# Nanobody variants against a DUF6455 domain-containing protein

Target, a DUF6455 domain-containing protein: MGIVERVGMRLERQSHLMSVMMERLGVDQERAGQEQLGLGLARAVRSCMFCHHSAECEEWLSAHGERQPEAGPEFCGNRRFFGAHS

Starting nanobody, numbered sequentially: QVQLQESGGGLVQPGGSLRLSCAASGFNIDDYFVYWVRQAPEKGLEWVSTIYLPFGVYYYKDSVKGRFTVSRDNAKNTLYLQMNSLKPEDAAQYYCAREKDEDGTYLYRGQGTQVTVSS

In silico complex, binder last:
């Protein structure tokens, strides 16, 4: 497996985790997108692209799959952004 | 020099379709977050879409999800916004944009293209 393929697989995983986290936390995508005309979302995406907590994120999501939690995990670099728009 | 040029606007009836183009020069459109925003007369700018292909990002404003779709032609360094099932509330000047720096301000956008929806 080449370097490009490994990076692509990681980015797909990170993108999926972000999408599931936003859904799980009830993030209002409209409000999140309107912040600075989409720049807020771009910063959140960058945070997830370079996140070192993906294993913790997967475990947290698995543990909270049946409920809508009031807040995201403290390890999440986007917890404030998601909380502000959920 | 970074430039963006929007085109493809026009007059269409409710329920109609238009495809907007965002032609980029001076940078590769695949390397940056690209945004669609719009502005109706005497209103502020409104977010429509945020796109970043390497991460698979296609976020859309809720009222346009399922109706608007972003695509691109890599050979022409051009992004498209396919707008279907247009509604009167979609009438606006449409802009595509790329951030100028990491501080998160839109500094590179074109002059926009007008979409008018009337019965």
């Amino acid at each position: 497996m080449g370097i490009v393929e490994r990076v692509g697989m990681r980015l797909e995983r990170q993108s999926h985790l972000m999408s599931v986290m936003m859904e799980r936390l009830g993030v209002d995508q409209e409000r999140a997108g309107q912040e600075q005309l989409g720049l807020g979302l771009a910063r959140a995406v960058r945070s997830c692209m370079f996140c070192h907590h993906s294993a913790e994120c997967e475990e947290w999501l698995s543990a909270h799959g049946e409920r809508q939690p009031e807040a995201g995990p403290e390890f999440c670099g986007n917890r404030r952004f998601f909380g502000a728009h959920s | 020099q970074v430039q963006l040029q929007e085109s493809g606007g026009g007059l269409v009836q409710p329920g109609g379709s238009l495809r907007l183009s965002c032609a980029a020069s001076g940078f590769n459109i695949d390397d940056y977050f690209v945004y669609w925003v719009r502005q109706a007369p005497e209103k502020g700018l409104e977010w429509v879409s945020t796109i970043y292909l390497p991460f698979g990002v296609y976020y859309y404003k809720d009222s346009v999800k399922g109706r608007f779709t972003v695509s691109r032609d890599n050979a022409k360094n051009t992004l498209y916004l396919q707008m279907n099932s247009l509604k009167p509330e979609d009438a606006a000047q449409y802009y595509c944009a790329r951030e100028k720096d990491e501080d998160g301000t839109y500094l590179y956008r074109g002059q926009g293209t007008q979409v008018t929806v009337s019965s």

All structures and binding changes here are computed predictions, not laboratory measurements.

1. With T50→S + G56→T + T105→F, predicted binding holds steady. These binder positions, 50 and 56 in CDR2 and 105 in CDR3, only graze the target's G38, S15 and L39 respectively, before and after. Even the added aromatic ring finds little to grip. The starting design remains the parent, the design on which the next variant is built.

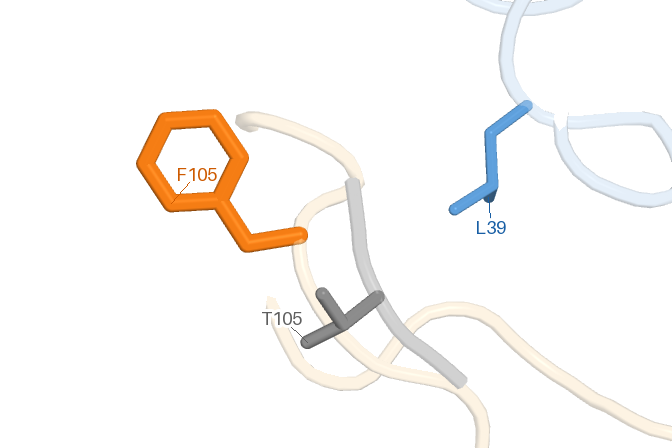
T105→F beside target L39, with the old side chain gray, the new one orange and the target blue. Only one of the repeated predictions is pictured each time, with dashes for its possible hydrogen bonds; the description keeps to bonds found in a majority of the models.

2. With F33→Y + G56→L + Y59→M, the modelled association seems to deteriorate sharply. In the parent, F33 of CDR1 rests against target A42, V45 and R46, and Y59 of CDR2 against target M22, Q29 and L41. The variant cannot be placed reliably, so its contacts are unknown and no single substitution can be blamed.

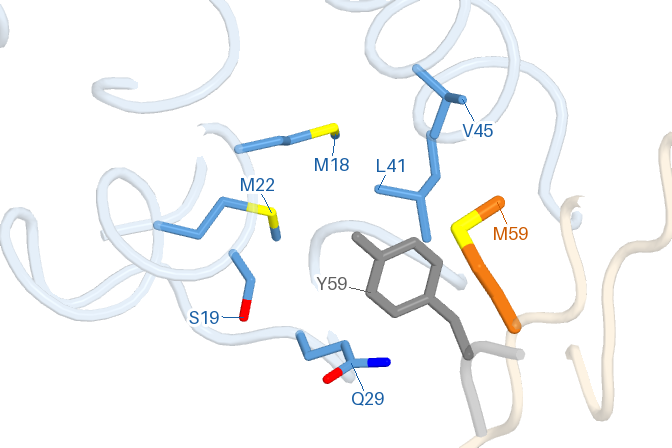
Y59→M with target M22, Q29 and L41.

3. Let's talk about V57→Y. It leaves predicted binding about the same. In CDR2, valine touches target V45, while tyrosine also reaches L11, S15 and M49 and hydrogen-bonds to the L11 backbone. Losses elsewhere, including the hold of binder Y106 on target L37, may offset that gain. The parent keeps valine.

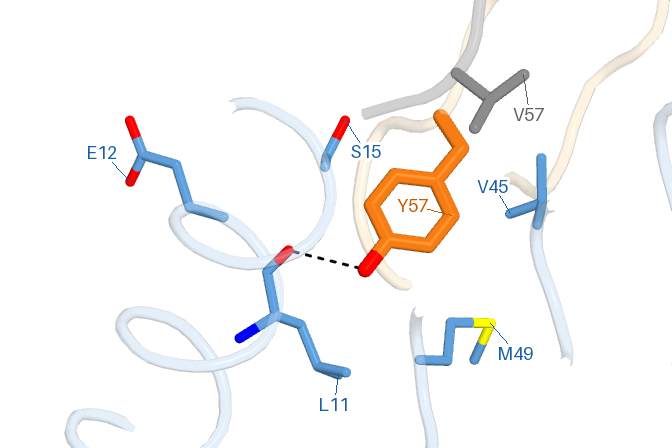
V57→Y with target L11, S15, V45 and M49.

4. If you make F33→D + F55→M, predicted binding goes down steeply. The parent's F55, in CDR2, lies across a patch including target L11, V45 and M49. The variant has no dependable placement, but removing both rings and putting a charge where F33 meets nonpolar surface is plausibly costly.

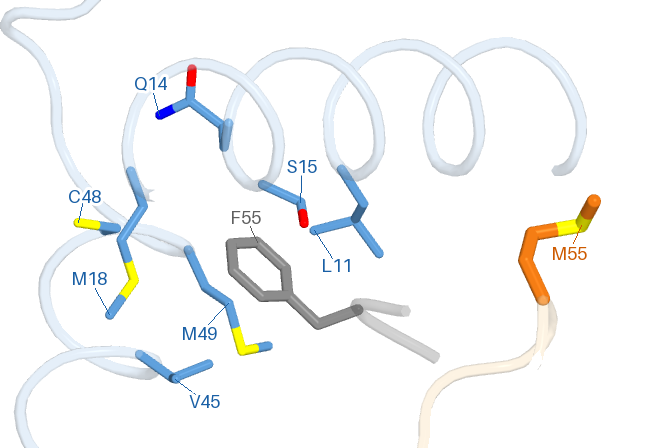
F55→M, laid onto the parent's pose, with target L11, S15, V45 and M49.

5. Once P54→R is introduced, the nanobody is predicted to become a tighter binder. This CDR2 proline only brushes target L11, and arginine makes no lasting contact. The neighbouring F55 gains target G8 and E12, while binder Y52 loses target M49. Removing proline's backbone constraint may let the loop settle differently. This variant becomes the parent.

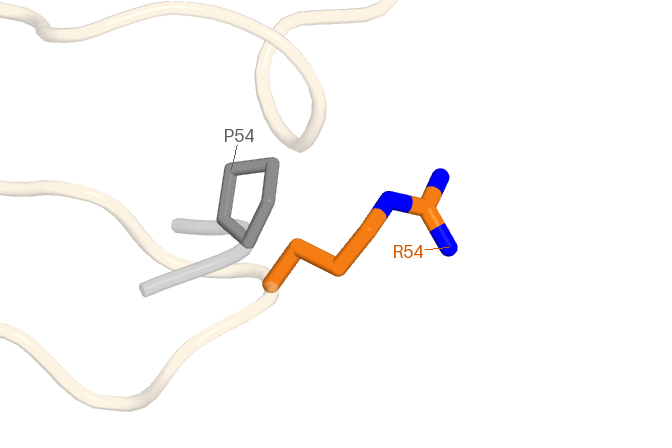
P54→R, with no target residue near enough to draw.

6. With F33→M + T50→F in place, predicted binding falls a long way. Methionine still meets target A42, V45 and R46. At position 50, a threonine that only skims the target gives way to a ring pressed against target L41, A42 and V45. Crowding there or the loss of the flat F33 ring could be responsible.

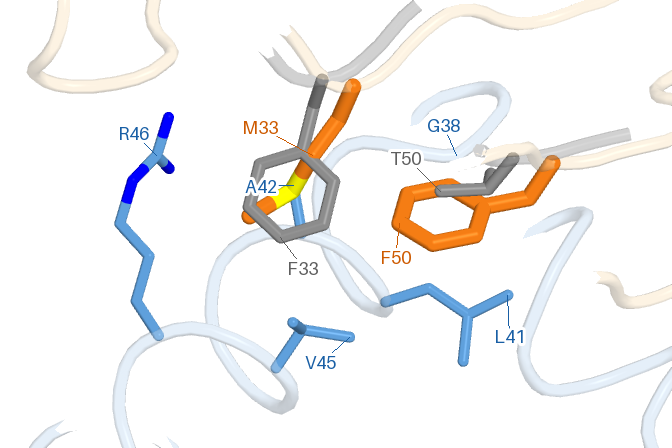
F33→M + T50→F with target L41, A42, V45 and R46.

7. With F55→Y + Y59→L, computed binding weakens greatly. Tyrosine at 55 keeps target L11 and M49 but loses G8 and E12. Leucine at 59 holds only target L41, giving up M18, S19 and Q29. Both CDR2 side chains now cover less of the target, which probably explains the drop.

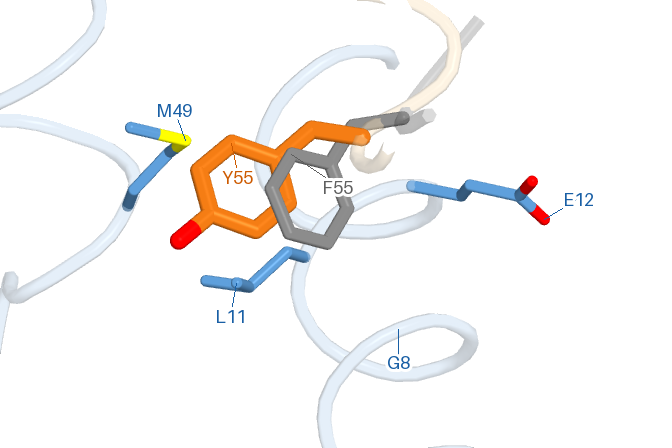
F55→Y with target G8, L11, E12 and M49.

8. With F33→Y + E99→D + Y106→R, the modelled association seems to deteriorate badly. In the parent, E99 of CDR3 leans on target L39 and forms a salt bridge with target R46, which binder F33 also touches. A shorter acid might not reach, but the variant's placement is too uncertain to tell. F33→Y is also suspect, since variant 2 shares it.

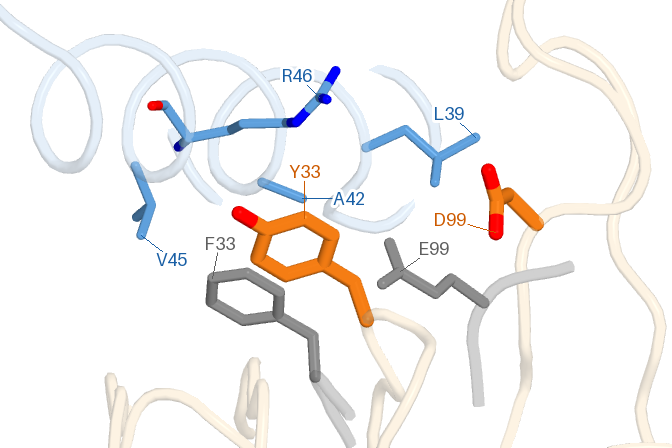
F33→Y + E99→D with target L39, A42, V45 and R46.

9. Consider F33→W. It hurts predicted binding severely. Tryptophan keeps target A42 and V45 but loses R46, and binder F55 slips away from target E12 and M49. This lone substitution shows that being aromatic is not enough at 33. The larger ring probably shifts the binder's seating.

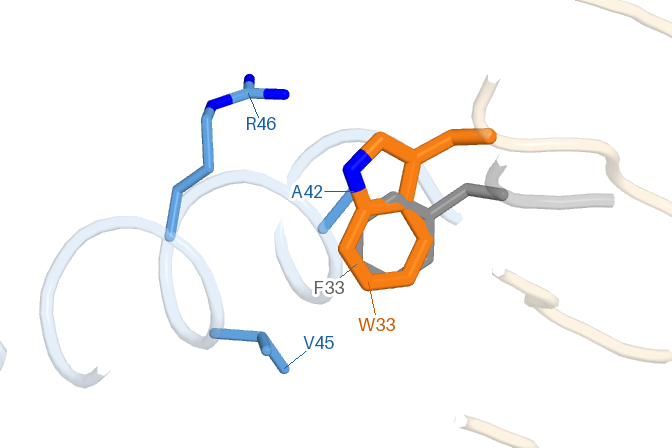
F33→W with target A42, V45 and R46.

10. If you make G56→L, predicted binding stays put. Glycine has no regular partner on the target, whereas leucine reaches target E12. A nonpolar side chain against a charged one presumably earns little, and the parent keeps glycine.

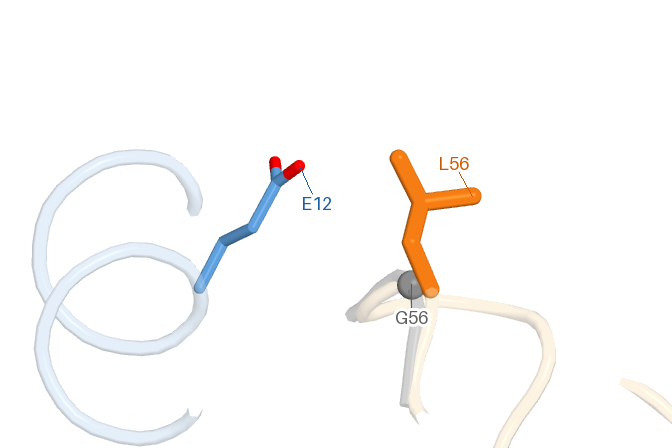
G56→L with target E12.

11. Once V34→L + K100→E is introduced, the nanobody is expected to bind more tightly. Neither position, in CDR1 and CDR3 respectively, touches the target consistently before or after. However, binder Y52 regains target M49, and binder G104 gains a backbone hydrogen bond with target R43. Altered internal packing, or a charge better suited to the target's R43 and R46, might be at work. Both substitutions pass into the new parent.

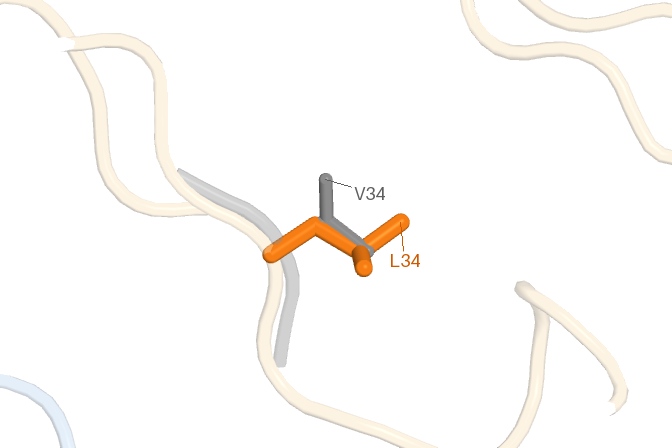
V34→L, with no target residue near enough to draw.

12. With Y35→T + Y59→G in place, modelled binding falls sharply. Y35 of CDR1 covers target G38, L39 and A42, where a loop meets a helix, but threonine hardly reaches that loop. Glycine at 59 gives up target M18, S19 and L41 and only grazes Q29. Both probably leave gaps that the rings had filled.

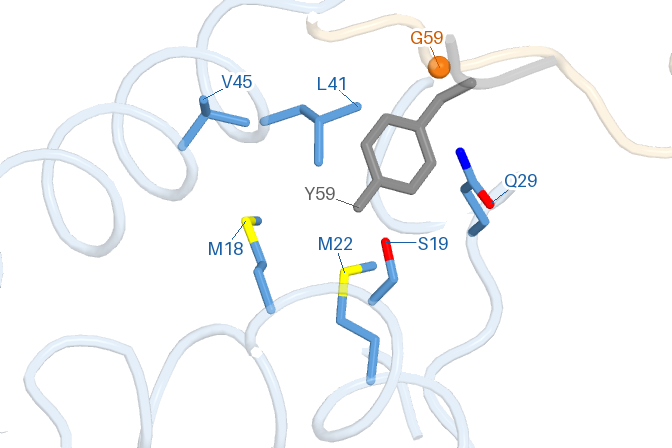
Y59→G with target M18, S19, Q29 and L41.

13. With F33→V + F55→N, predicted binding weakens drastically. The parent's F55 lies against target G8, L11, E12 and M49 and makes a backbone hydrogen bond with H16. No trustworthy arrangement emerges for the variant, but small valine and polar asparagine seem poor replacements for broad hydrophobic rings.

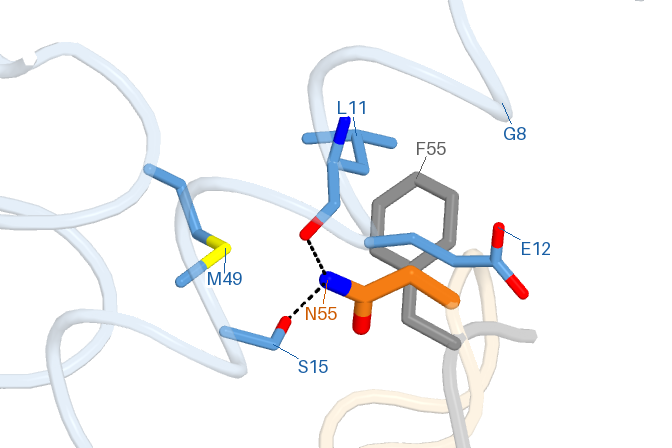
F55→N with target G8, L11, E12 and M49.

14. With Y59→F, the computed association seems to deteriorate greatly. Only a hydroxyl is removed, yet the ring trades target M18 and S19 for M22 while keeping Q29 and L41. Binder F55 also loses target E12 and its bond with H16. The hydroxyl may help position the ring, although no hydrogen bond from it appears in the parent.

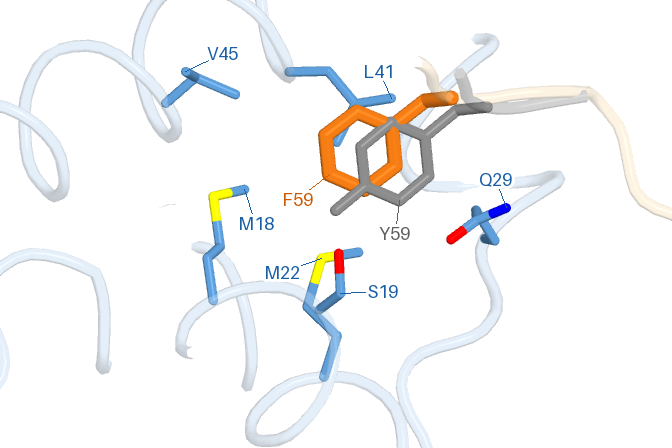
Y59→F with target M18, S19, M22, Q29 and L41.

15. Let's talk about N28→T + Y58→I + Y106→E. The combination helps predicted binding. Binder positions 28 and 58 stay off the target, and 106 in CDR3 just brushes target L39 with either side chain. Binder T50 gains contact with target L41, but the contacts do not really explain the improvement. All three substitutions are carried into the new parent.

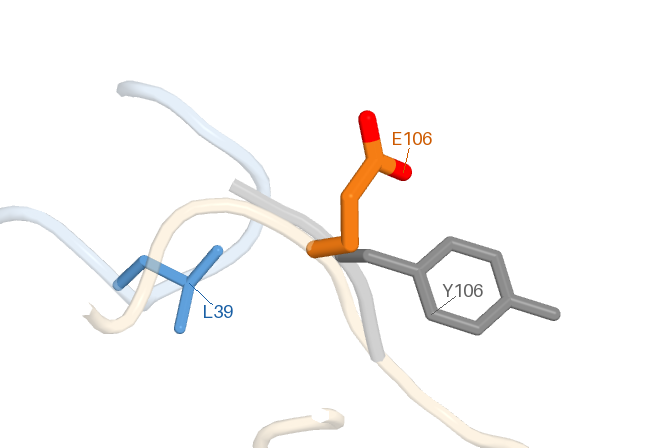
Y106→E with target L39.

16. If you make F33→V + Y35→F + E106→D, expected binding goes far down. Valine at 33 keeps target A42 but cannot reach V45 or R46. Phenylalanine at 35 preserves the tyrosine's contacts, and 106 remains at the fringe. That makes position 33 the likeliest cause, though this variant does not isolate it.

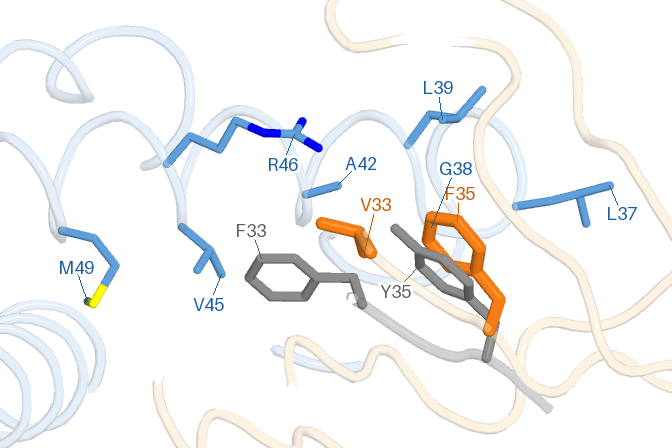
Y35→F + F33→V with target G38, L39, A42, V45 and R46.

17. Once F33→G + D103→Y is introduced, the nanobody is predicted to become a much weaker binder. Glycine abandons target A42, V45 and R46. In CDR3, tyrosine loses the aspartate's faint contact with target R43, along with its complementary charge. The missing ring at 33 is probably the greater loss.

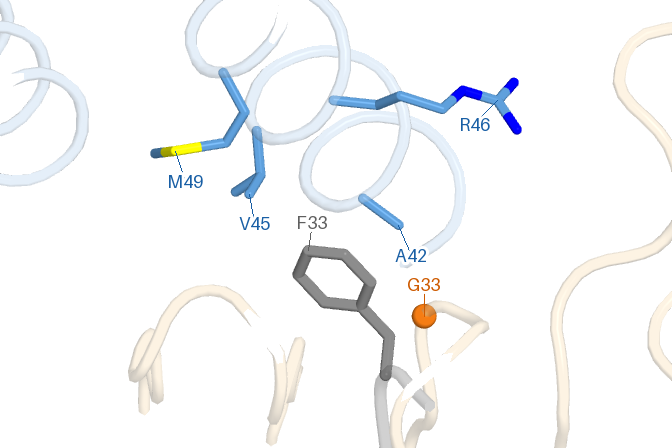
F33→G with target A42, V45, R46 and M49.

18. With R54→F in place, predicted binding falls steeply. Neither side chain has a stable partner on the target, so the effect looks indirect. Binder F55 loses target E12 and its bond with H16, and binder Y59 loses target M18. Since phenylalanine also lacks proline's constraint, backbone freedom alone seems insufficient to explain arginine's advantage. Its charge or polarity may matter.

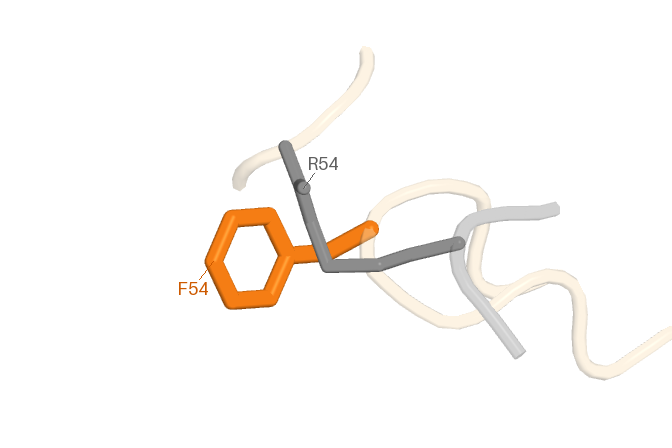
R54→F, with no target residue near enough to draw.

19. With G56→P + G104→T + L107→M, predicted binding weakens. Proline gains a backbone hydrogen bond with target S15, but the adjacent F55 loses its bond with target H16. In CDR3, threonine at 104 gives up the backbone bond with target R43, while methionine at 107 keeps target L37 and L39. Replacing flexible glycines may distort the loops, and the parent stays unchanged.

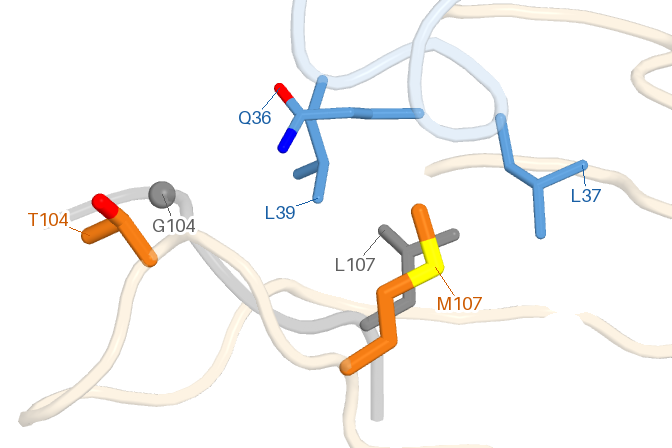
L107→M + G104→T with target Q36, L37 and L39.

Variant 15 ranks best overall and is predicted to bind far better than the start. It carries N28→T + V34→L + P54→R + Y58→I + K100→E + Y106→E.

Final sequence: QVQLQESGGGLVQPGGSLRLSCAASGFTIDDYFLYWVRQAPEKGLEWVSTIYLRFGVIYYKDSVKGRFTVSRDNAKNTLYLQMNSLKPEDAAQYYCAREEDEDGTELYRGQGTQVTVSS

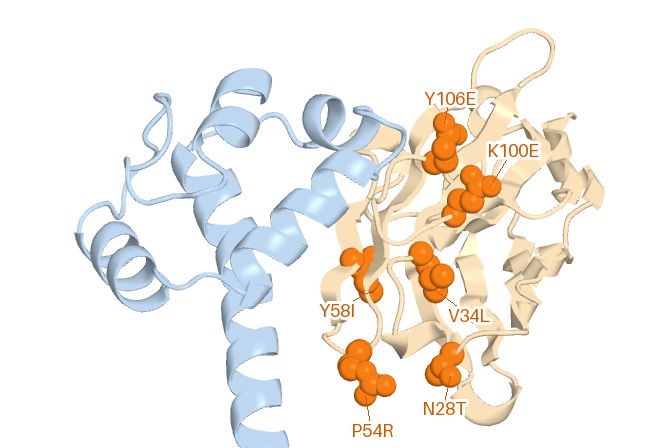
The final complex, with the target pale blue, the binder pale orange and side chains that differ from the start as orange spheres.

The predictions favor closely fitted aromatic side chains against this target's helices. On the binder, that means phenylalanine at 33 for target A42, V45 and R46, phenylalanine at 55 for target L11, E12 and M49, and tyrosine at 59 for target M18, S19, Q29 and L41. A ring at binder position 35 also seems useful over target G38 and L39. Single substitutions support the choices at 33 and 59, while the evidence for 35 and 55 comes only from combinations.

Around this core, the binder's framework L45 and W47 hold the target near Q34 and L37, binder K61 and E99 form salt bridges with target E30 and R46, and binder G104 makes a backbone bond with target R43. None of these is tested alone. The favored changes lie at positions with little direct contact, notably arginine at 54 and combinations that make CDR3 more acidic. The predictions argue against resizing F33, removing the Y59 hydroxyl or placing phenylalanine at 54, and they show no clear reward for simply adding bulk at 56 or 57.